The target was a bacterial putative pterin-4-alpha-carbinolamine dehydratase.

Target sequence (residues cited without a prefix): MSPLSFQELESELKQLNGWTIENGKLHRAYQFPSFVEAFGFMSSLALVSEALGHHPEWFNVYNRVTIDLTTHDAGGITSKDIEWARKANQLEQFP

Starting antibody Fv (heavy chain H: and light chain L:, each numbered sequentially): VH: QVQLQQSGTELMRPGASVKISCKAFGYTFTRYDINWMKQRPGQGLDWIGYILPGSGEATNNRKFKGKATLTVDRSSSTAYMELSSLTSEDSAVYYCARPLTPTTPLGYWGQGTLVTVSA VL: DIVLTQSPTYLAVSLGQRATISCRASESFPDQYTQHIHWYQQKPGQPPKLLIYRASKLHSGIPARFSGSGSRTDFTLTINPVETDDVATYYCQQSFVNPFTFGSGTKLEIK

A model of the two together, with the target as the first chain:
Amino acid sequence: MSPLSFQELESELKQLNGWTIENGKLHRAYQFPSFVEAFGFMSSLALVSEALGHHPEWFNVYNRVTIDLTTHDAGGITSKDIEWARKANQLEQFP
Amino acid sequence: QVQLQQSGTELMRPGASVKISCKAFGYTFTRYDINWMKQRPGQGLDWIGYILPGSGEATNNRKFKGKATLTVDRSSSTAYMELSSLTSEDSAVYYCARPLTPTTPLGYWGQGTLVTVSA
Amino acid sequence: DIVLTQSPTYLAVSLGQRATISCRASESFPDQYTQHIHWYQQKPGQPPKLLIYRASKLHSGIPARFSGSGSRTDFTLTINPVETDDVATYYCQQSFVNPFTFGSGTKLEIK
């Protein structure tokens, strides 16, 4: 699996509302109305992560969740990171 | 205060390996990537890679795959870089650094470790 | 890899004058991603020191006479007025895509 090129990454980011690049990783921060909603979101994405075989670096404090995606053995952001982010956006839209 | 303290100067022979350390103080070690950079005398900086201490997962610049191995010891809050099969091209100052925050650039740097490989 | 080319390589400026250092990227960063260019100062025998991050944000404790600007392929570090303490080498750096890369460096001297 090769990292996305600069142009590929730029193109994908246009389709990924709310996601940015931070320190070479695909990044998003979420804020939910409550801890329960933040936890539910993370729980749903835990199932997605296992199904995709690809897992985020993420951090939760109360109602805030920050997510960083990268493919370490590929040395950067790959299509696996993009797919995970896409699933996260889909889940956000269908509470 | 956030501080990174690196191990001291290494005088090495060709073909050997060296392991240099970067001990972290003043923050939650597992939360921030530790980055490593190489700087040859009078030259610019090359990014070697980073490691997330919480997971132990490392990302290497392909230029340094097979040359540099990044590890951590969480119990001592110490990151390590091992350079293998040393040549004179590996003679440089090596820095560790961490981001200011998870979303901002390298704000905290170690003092540097000089590695000299005799010809 | 993204190549960052700095100009000039050497810059001599009189005390009290303005110094301008350019960093040109081999890829055009989209406007929403200009915040991936950072500037560092390095004095002999010392590690690099962060000055400006996200193209234009002044790091805590850095004098206001340092500023940064730019977008897409062209980024600028400005020092105004230049003081004797500013004698150093300056590097830009990108953190958008791995491998992270540093600029070729600009050495500032006082005339």
């Amino acid at each position: 699996m090769s990292p996305l090129s600069f142009q590929e990454l730029e193109s994908e980011l246009k389709q990924l509302n709310g996601w940015t690049i931070e320190n070479g990783k695909l990044h998003r921060a979420y804020q939910f109305p409550s801890f329960v909603e933040a936890f539910g979101f993370m729980s749903s994405l835990a199932l997605v992560s296992e199904a995709l075989g690809h897992h985020p670096e993420w951090f939760n404090v109360y109602n805030r969740v920050t997510i960083d995606l990268t493919t370490h053995d590929a040395g950067g952001i790959t299509s696996k990171d993009i797919e995970w982010a896409r699933k996260a956006n889909q889940l956000e839209q269908f509470p | 205060q956030v501080q990174l303290q690196q191990s001291g100067t290494e005088l090495m022979r060709p073909g050997a390996s060296v392991k240099i350390s970067c001990k972290a103080f003043g923050y939650t070690f597992t939360r921030y990537d530790i980055n490593w950079m190489k700087q040859r005398p009078g030259q610019g900086l090359d990014w070697i890679g980073y490691i997330l201490p919480g997971s132990g997962e490392a990302t290497n610049n392909r230029k340094f795959k097979g040359k540099a191995t990044l590890t951590v010891d969480r119990s001592s809050s110490t990151a390590y870089m091992e350079l293998s099969s040393l040549t004179s091209e590996d003679s440089a100052v090596y820095y560790c650094a961490r981001p200011l925050t998870p979303t901002t650039p390298l704000g905290y740097w170690g003092q540097g470790t000089l590695v000299t490989v005799s010809a | 890899d993204i190549v960052l080319t700095q100009s000039p390589t050497y810059l001599a400026v009189s005390l009290g004058q303005r110094a301008t250092i350019s960093c040109r990227a081999s890829e055009s960063f989209p406007d929403q991603y200009t915040q991936h260019i950072h500037w560092y100062q390095q004095k002999p025998g010392q590690p690099p020191k962060l000055l400006i991050y996200r193209a234009s944000k002044l790091h805590s404790g850095i004098p206001a006479r340092f500023s940064g600007s730019g977008s897409r392929t062209d980024f600028t570090l400005t020092i105004n007025p230049v003081e004797t303490d500013d004698v150093a080498t300056y590097y830009c750096q990108q953190s958008f895509v791995n491998p992270f890369t540093f600029g070729s460096g600009t050495k500032l001297e006082i005339k």

All structures and outcomes described here were computed predictions of the interface, and none was tested by experiment.

## Round 1: L:Y33->N

The swap L:Y33->N in CDR-L1 was predicted to be helpful and entered the parent sequence, the best design so far. The tyrosine had rested against L13, whereas asparagine made no lasting contact with the target, so the contacts did not explain the gain.

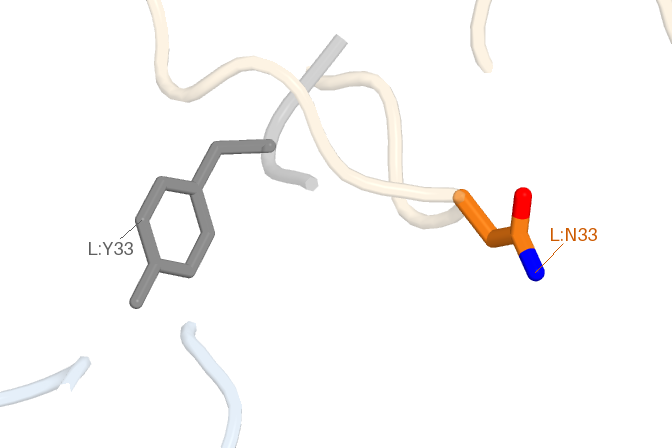
L:Y33->N with the old binder laid onto the new pose, the old side chain gray and the new orange; target residues, blue in other close-ups, are too distant to appear. Only one of the repeated predictions is pictured each time, with dashes for its possible hydrogen bonds; the discussion ignores those that don't recur across predictions.

## Round 2: L:H36->N

L:H36->N, also in CDR-L1, was predicted to be harmless but brought no advantage and was not kept. Histidine's packing against I21 gave way to a hydrogen bond with that residue's backbone, and L:N98 settled against G75, apparently an even trade.

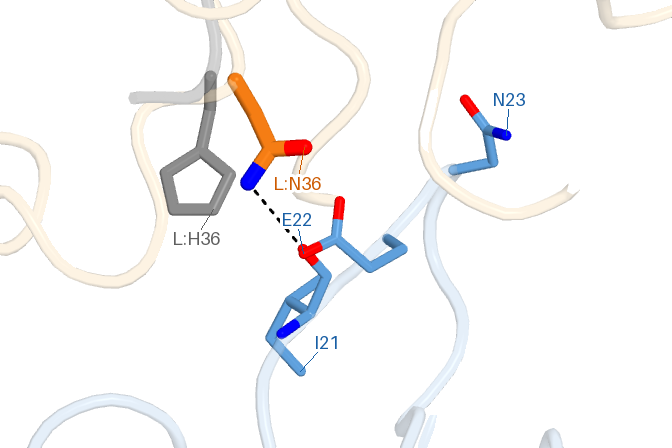
L:H36->N beside target I21, E22 and N23.

## Round 3: L:V97->M

In CDR-L3, L:V97->M gave a predicted gain and was carried forward. Valine had only grazed F6, while methionine packed against both F6 and L9. Its longer, flexible side chain probably reached a hydrophobic helix face for which valine was too short.

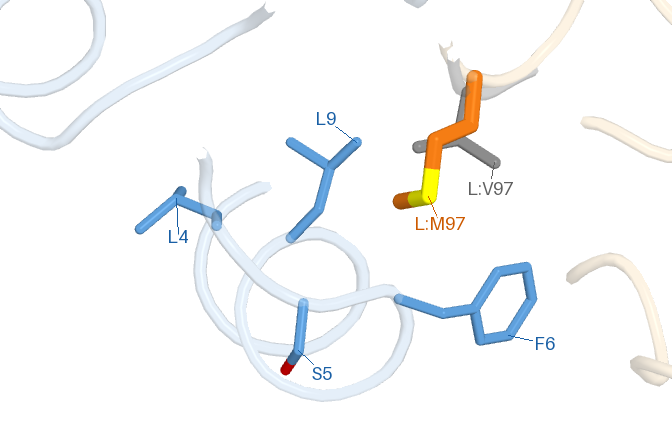
L:V97->M with target L4, S5, F6 and L9.

## Round 4: L:A55->L

The calculation disfavored L:A55->L in CDR-L2, and alanine stayed. Neither side chain engaged the target steadily, and the hydrogen bond that appeared between L:N33 and E10 offered no explanation for a loss.

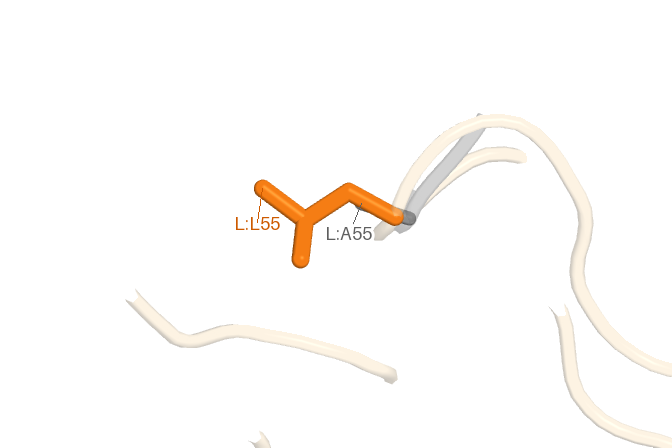
L:A55->L, with no target residue near enough to be drawn.

## Round 5: H:P105->G/L:F96->Y/L:F100->T

The CDR3 swaps H:P105->G/L:F96->Y/L:F100->T produced a large predicted loss and were discarded. L:Y96 gained a hydrogen bond to E10 but gave up L13, L:T100 lost the phenylalanine's packing against N23 and G24, and H:G105 lost proline's faint contact with N23. Elsewhere, H:T103 parted from H27, H:T104 from N23 and L:F29 from F6. Reduced aromatic packing and a looser CDR-H3 may both have contributed.

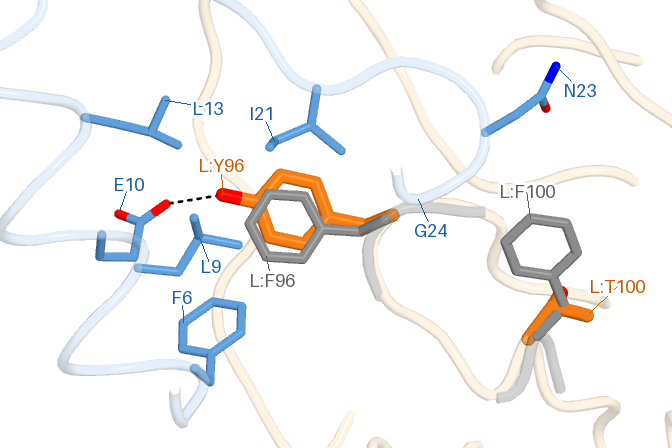
L:F96->Y/L:F100->T with target F6, L9, E10, L13, I21, N23 and G24.

## Round 6: L:P30->S/L:M97->L/L:F100->L

L:P30->S/L:M97->L/L:F100->L, spanning CDR-L1 and CDR-L3, was predicted to be harmful and was dropped. Serine replaced proline's packing against E10 with hydrogen bonds. However, L:L97 only brushed L4, F6 and L9, and L:L100 scarcely reached N23 and G24. The loss of the closer methionine and phenylalanine packing plausibly outweighed the polar additions.

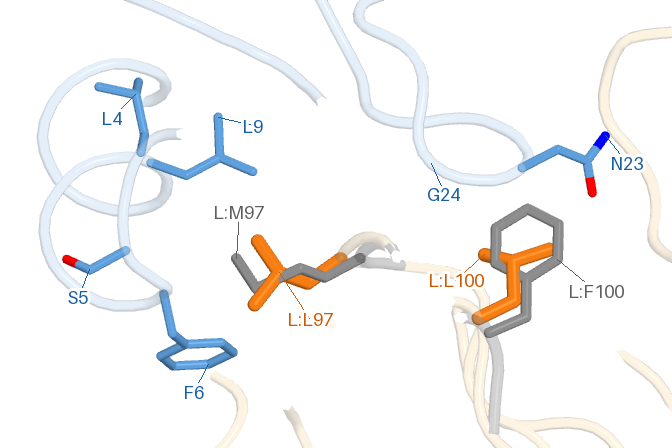
L:M97->L/L:F100->L near target L4, F6, L9, N23 and G24.

## Round 7: H:T59->S/H:P102->G/L:E27->K

H:T59->S/H:P102->G/L:E27->K, in CDR-H2, CDR-H3 and CDR-L1, was strongly disfavored by the calculation and rejected. In the parent sequence, H:T59 hydrogen-bonded to H72 and touched G75, the H:P102 backbone bonded to N23, and L:E27 lay against F6 while bonding to Q7. The variant could not be placed reliably on the target, and no single swap could be blamed.

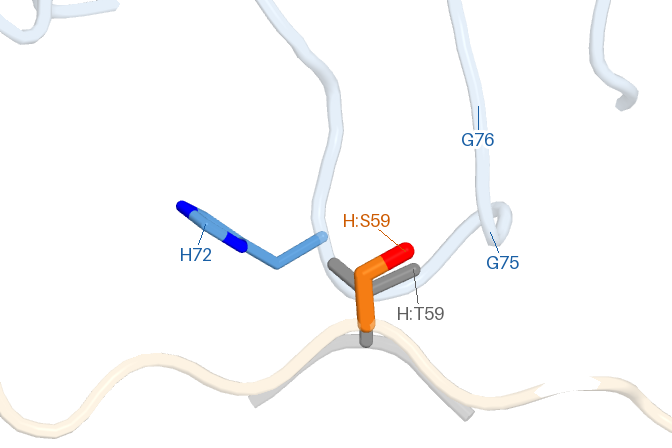
H:T59->S laid onto the earlier pose, beside target H72, G75 and G76.

## Round 8: L:R54->Y

L:R54->Y in CDR-L2 was predicted to be very harmful, so arginine remained. It had formed a salt bridge with E22, and the variant had no dependable pose. Neutral tyrosine presumably could not replace the positive charge facing that carboxylate.

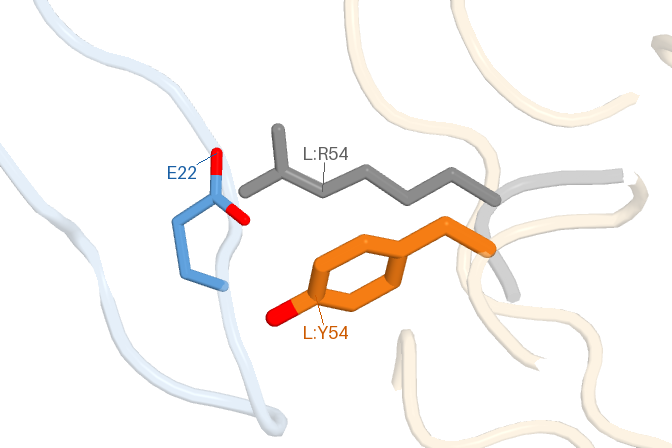
L:R54->Y next to target E22.

## Round 9: H:D33->G

In CDR-H1, H:D33->G brought a large predicted loss and was not adopted. Aspartate had made a salt bridge with K25, and with glycine the arrangement of the complex became uncertain. Removal of the charge pair was a likely cause, perhaps compounded by backbone flexibility.

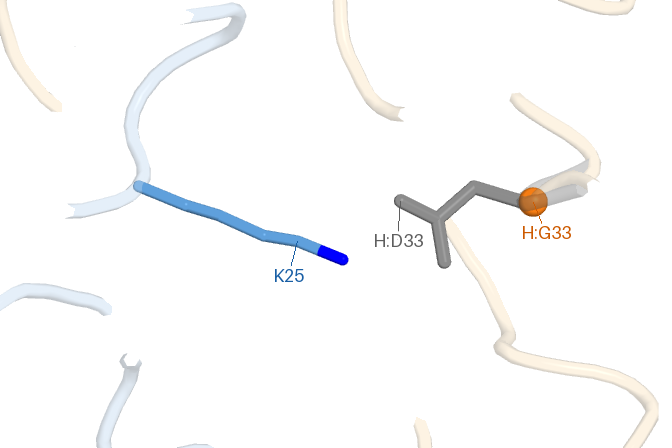
H:D33->G superposed on the earlier pose, with target K25.

## Round 10: H:L52->I

The CDR-H2 swap H:L52->I was heavily disfavored by the calculation and set aside. Leucine had packed against target E57, while the isoleucine variant found no convincing placement. Because the two residues are isomers, shape was the probable cause: branching next to the backbone may have fitted poorly.

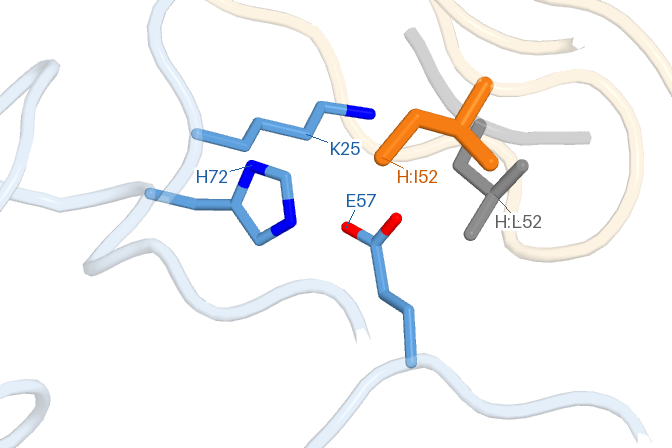
H:L52->I among target K25, E57 and H72.

## Round 11: L:H36->N

L:H36->N was tried again, gave a predicted gain and joined the parent sequence. As in round 2, packing against I21 was exchanged for a hydrogen bond to its backbone, a suitable partner for an amide. The background now included L:M97, but the contacts did not reveal why the outcome differed.

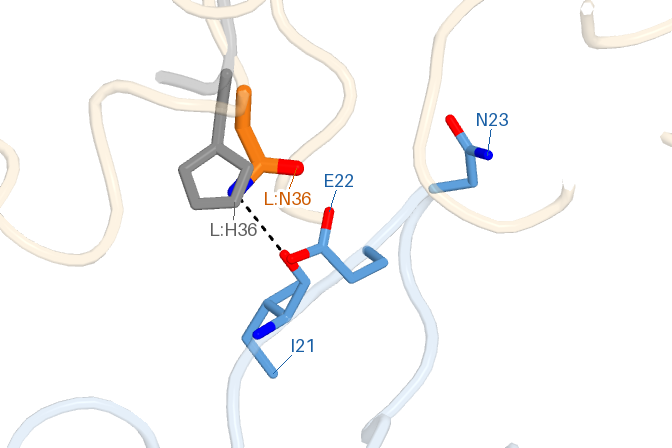
L:H36->N alongside target I21, E22 and N23.

## Round 12: H:E57->Y/L:F29->W/L:F100->H

H:E57->Y/L:F29->W/L:F100->H, across CDR-H2, CDR-L1 and CDR-L3, was predicted to be severely harmful and was discarded. Previously, H:E57 had lain against H72 near the like-charged D73, L:F29 against F6, and L:F100 against N23 and G24. No trustworthy pose emerged, so any role of added bulk or the more polar histidine remained conjecture.

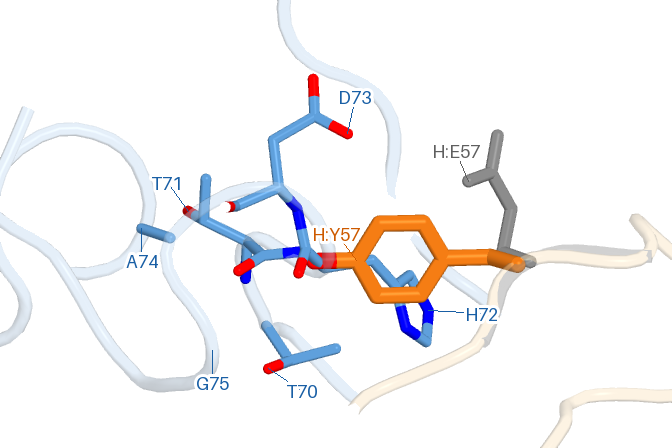
H:E57->Y laid onto the earlier pose, near target T70 through G75.

## Round 13: L:N98->Q

L:N98->Q in CDR-L3 led to a predicted loss, and asparagine was retained. Glutamine still touched G75 but lost the hydrogen bond to its backbone, suggesting that the extra methylene misplaced the amide. New contacts from H:Y50 and H:T59 to H72, and from L:N33 to I21, apparently did not compensate.

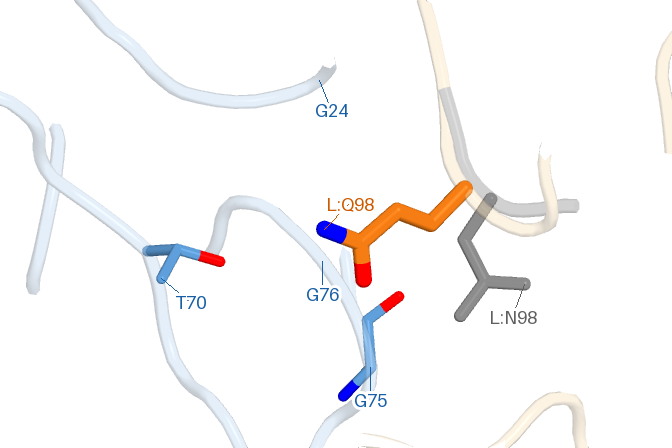
L:N98->Q with target G24, T70, G75 and G76.

## Round 14: H:L52->F

H:L52->F was predicted to be neutral, leaving the parent sequence unchanged. Like leucine, phenylalanine packed against target E57, and H:Y50 gained contact with H72. Together with round 10, this suggested that the site tolerated bulk better than beta-branching.

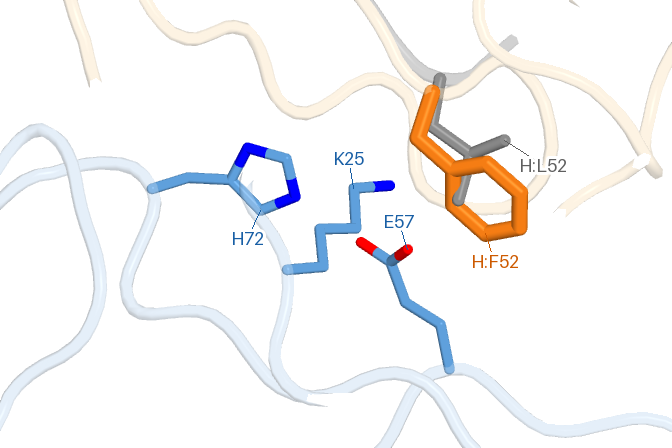
H:L52->F beside target K25, E57 and H72.

## Round 15: L:Q35->H

In CDR-L1, L:Q35->H made little predicted difference and was not kept. Histidine hydrogen-bonded to E22, where glutamine had lacked a stable contact. The bond may have added little because L:R54 already engaged E22.

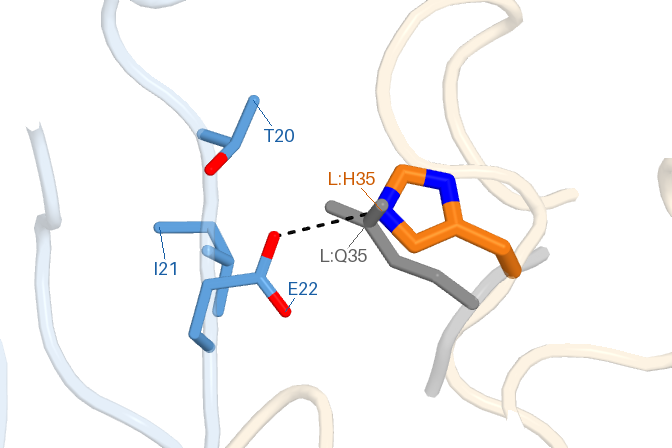
L:Q35->H near target T20, I21 and E22.

## Round 16: H:T104->E/L:P30->S/L:A55->L

H:T104->E/L:P30->S/L:A55->L, in CDR-H3, CDR-L1 and CDR-L2, was favored by the calculation and carried forward. Where proline had only skimmed F6 and E10, L:S30 hydrogen-bonded to E10 through backbone and side chain, and L:N33 also bonded to E10. H:E104 preserved the backbone bond to N23, and L:L55 still had no steady target contact.

The network around E10 was a plausible source of the gain, but no swap was isolated here. Indeed, L:P30->S had belonged to a disfavored set in round 6, and L:A55->L alone had been a predicted loss in round 4.

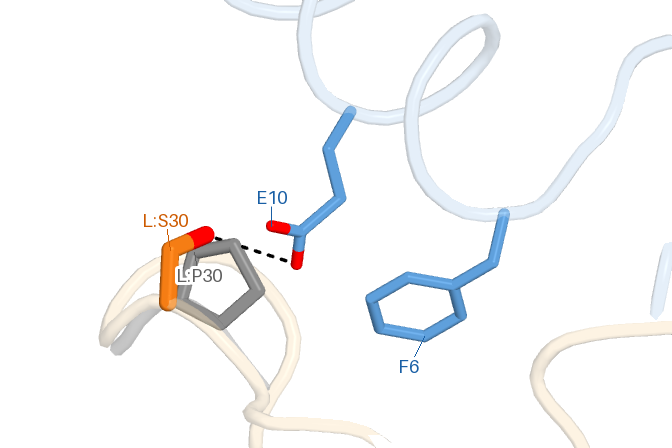
L:P30->S with target F6 and E10.

## Round 17: L:S28->Y/L:S95->N/L:F96->I

The CDR-L1 and CDR-L3 swaps L:S28->Y/L:S95->N/L:F96->I caused a steep predicted loss and were rejected. L:Y28 stayed as marginal to F6 and E10 as serine had been, and L:N95 kept the backbone bond with G24 while adding a bond to N23. L:I96 held F6 but lost L9, L13 and I21. This shrunken hydrophobic contact was the likeliest cause, although it was not tested alone.

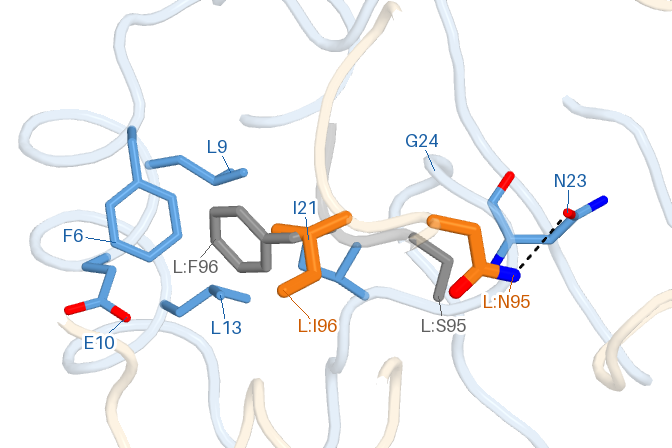
L:S95->N/L:F96->I among target F6, L9, L13, I21, N23 and G24.

## Round 18: H:D33->R

H:D33->R in CDR-H1 was predicted to be highly harmful, and aspartate stayed. Arginine bonded to the N23 backbone and packed against K25, but replaced the salt bridge with neighboring positive charges. Although H:T103 gained a backbone bond to N23, H:Y50 separated from K25, H:L52 from target E57 and L:F96 from L13. With round 9, this pointed to a need for negative charge opposite K25.

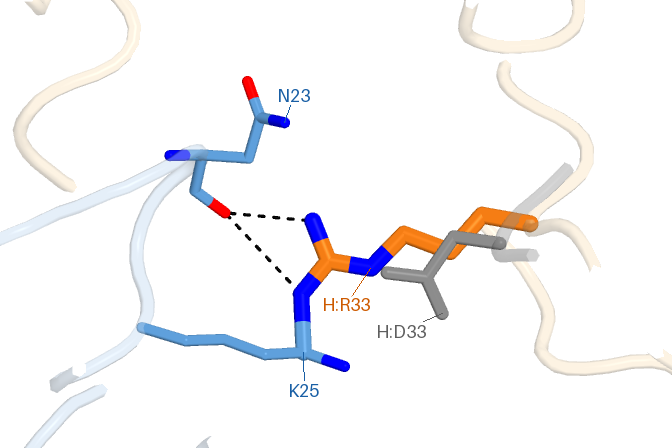
H:D33->R beside target N23 and K25.

## The resulting design and the target's preferences

The best design arose in round 16 and was predicted to be far better than the start, with a confidently modelled interface. It carried H:T104->E/L:P30->S/L:Y33->N/L:H36->N/L:A55->L/L:V97->M.

Final sequence: VH: QVQLQQSGTELMRPGASVKISCKAFGYTFTRYDINWMKQRPGQGLDWIGYILPGSGEATNNRKFKGKATLTVDRSSSTAYMELSSLTSEDSAVYYCARPLTPTEPLGYWGQGTLVTVSA VL: DIVLTQSPTYLAVSLGQRATISCRASESFSDQNTQNIHWYQQKPGQPPKLLIYRLSKLHSGIPARFSGSGSRTDFTLTINPVETDDVATYYCQQSFMNPFTFGSGTKLEIK

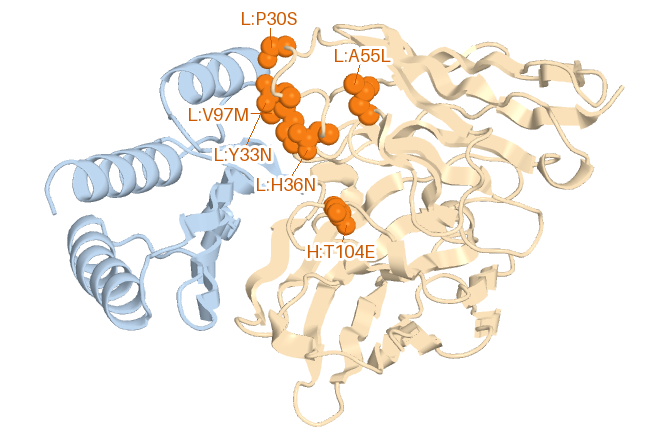
The whole final complex, with the target pale blue, the binder pale orange and side chains that differ from the start as orange spheres.

The predictions favored broad hydrophobic cover of F6, L9, L13 and I21, centered on L:F96, with L:F29 and the long L:M97 also against F6. They retained aromatic L:F100 over N23 and G24, although replacements at L:F29, L:F96 and L:F100 were only tried in combinations. Around this packing, they favored complementary charges, with acidic H:D33 facing K25 and basic L:R54 facing E22. Short polar side chains suited the hydrogen-bonding sites: L:S30 and L:N33 at E10, L:N36 at the I21 backbone and L:N98 at the G75 backbone. Backbone bonds from CDR-H3 to N23 and from L:S95 to G24 persisted in the final model.

The calculation disfavored breaking either salt bridge, lengthening L:N98, and combinations that thinned the CDR-L3 packing. At H:L52 it accepted leucine or phenylalanine but not beta-branched isoleucine. An added hydrogen bond was not by itself enough for a predicted gain, particularly when packing or charge pairing was lost with it.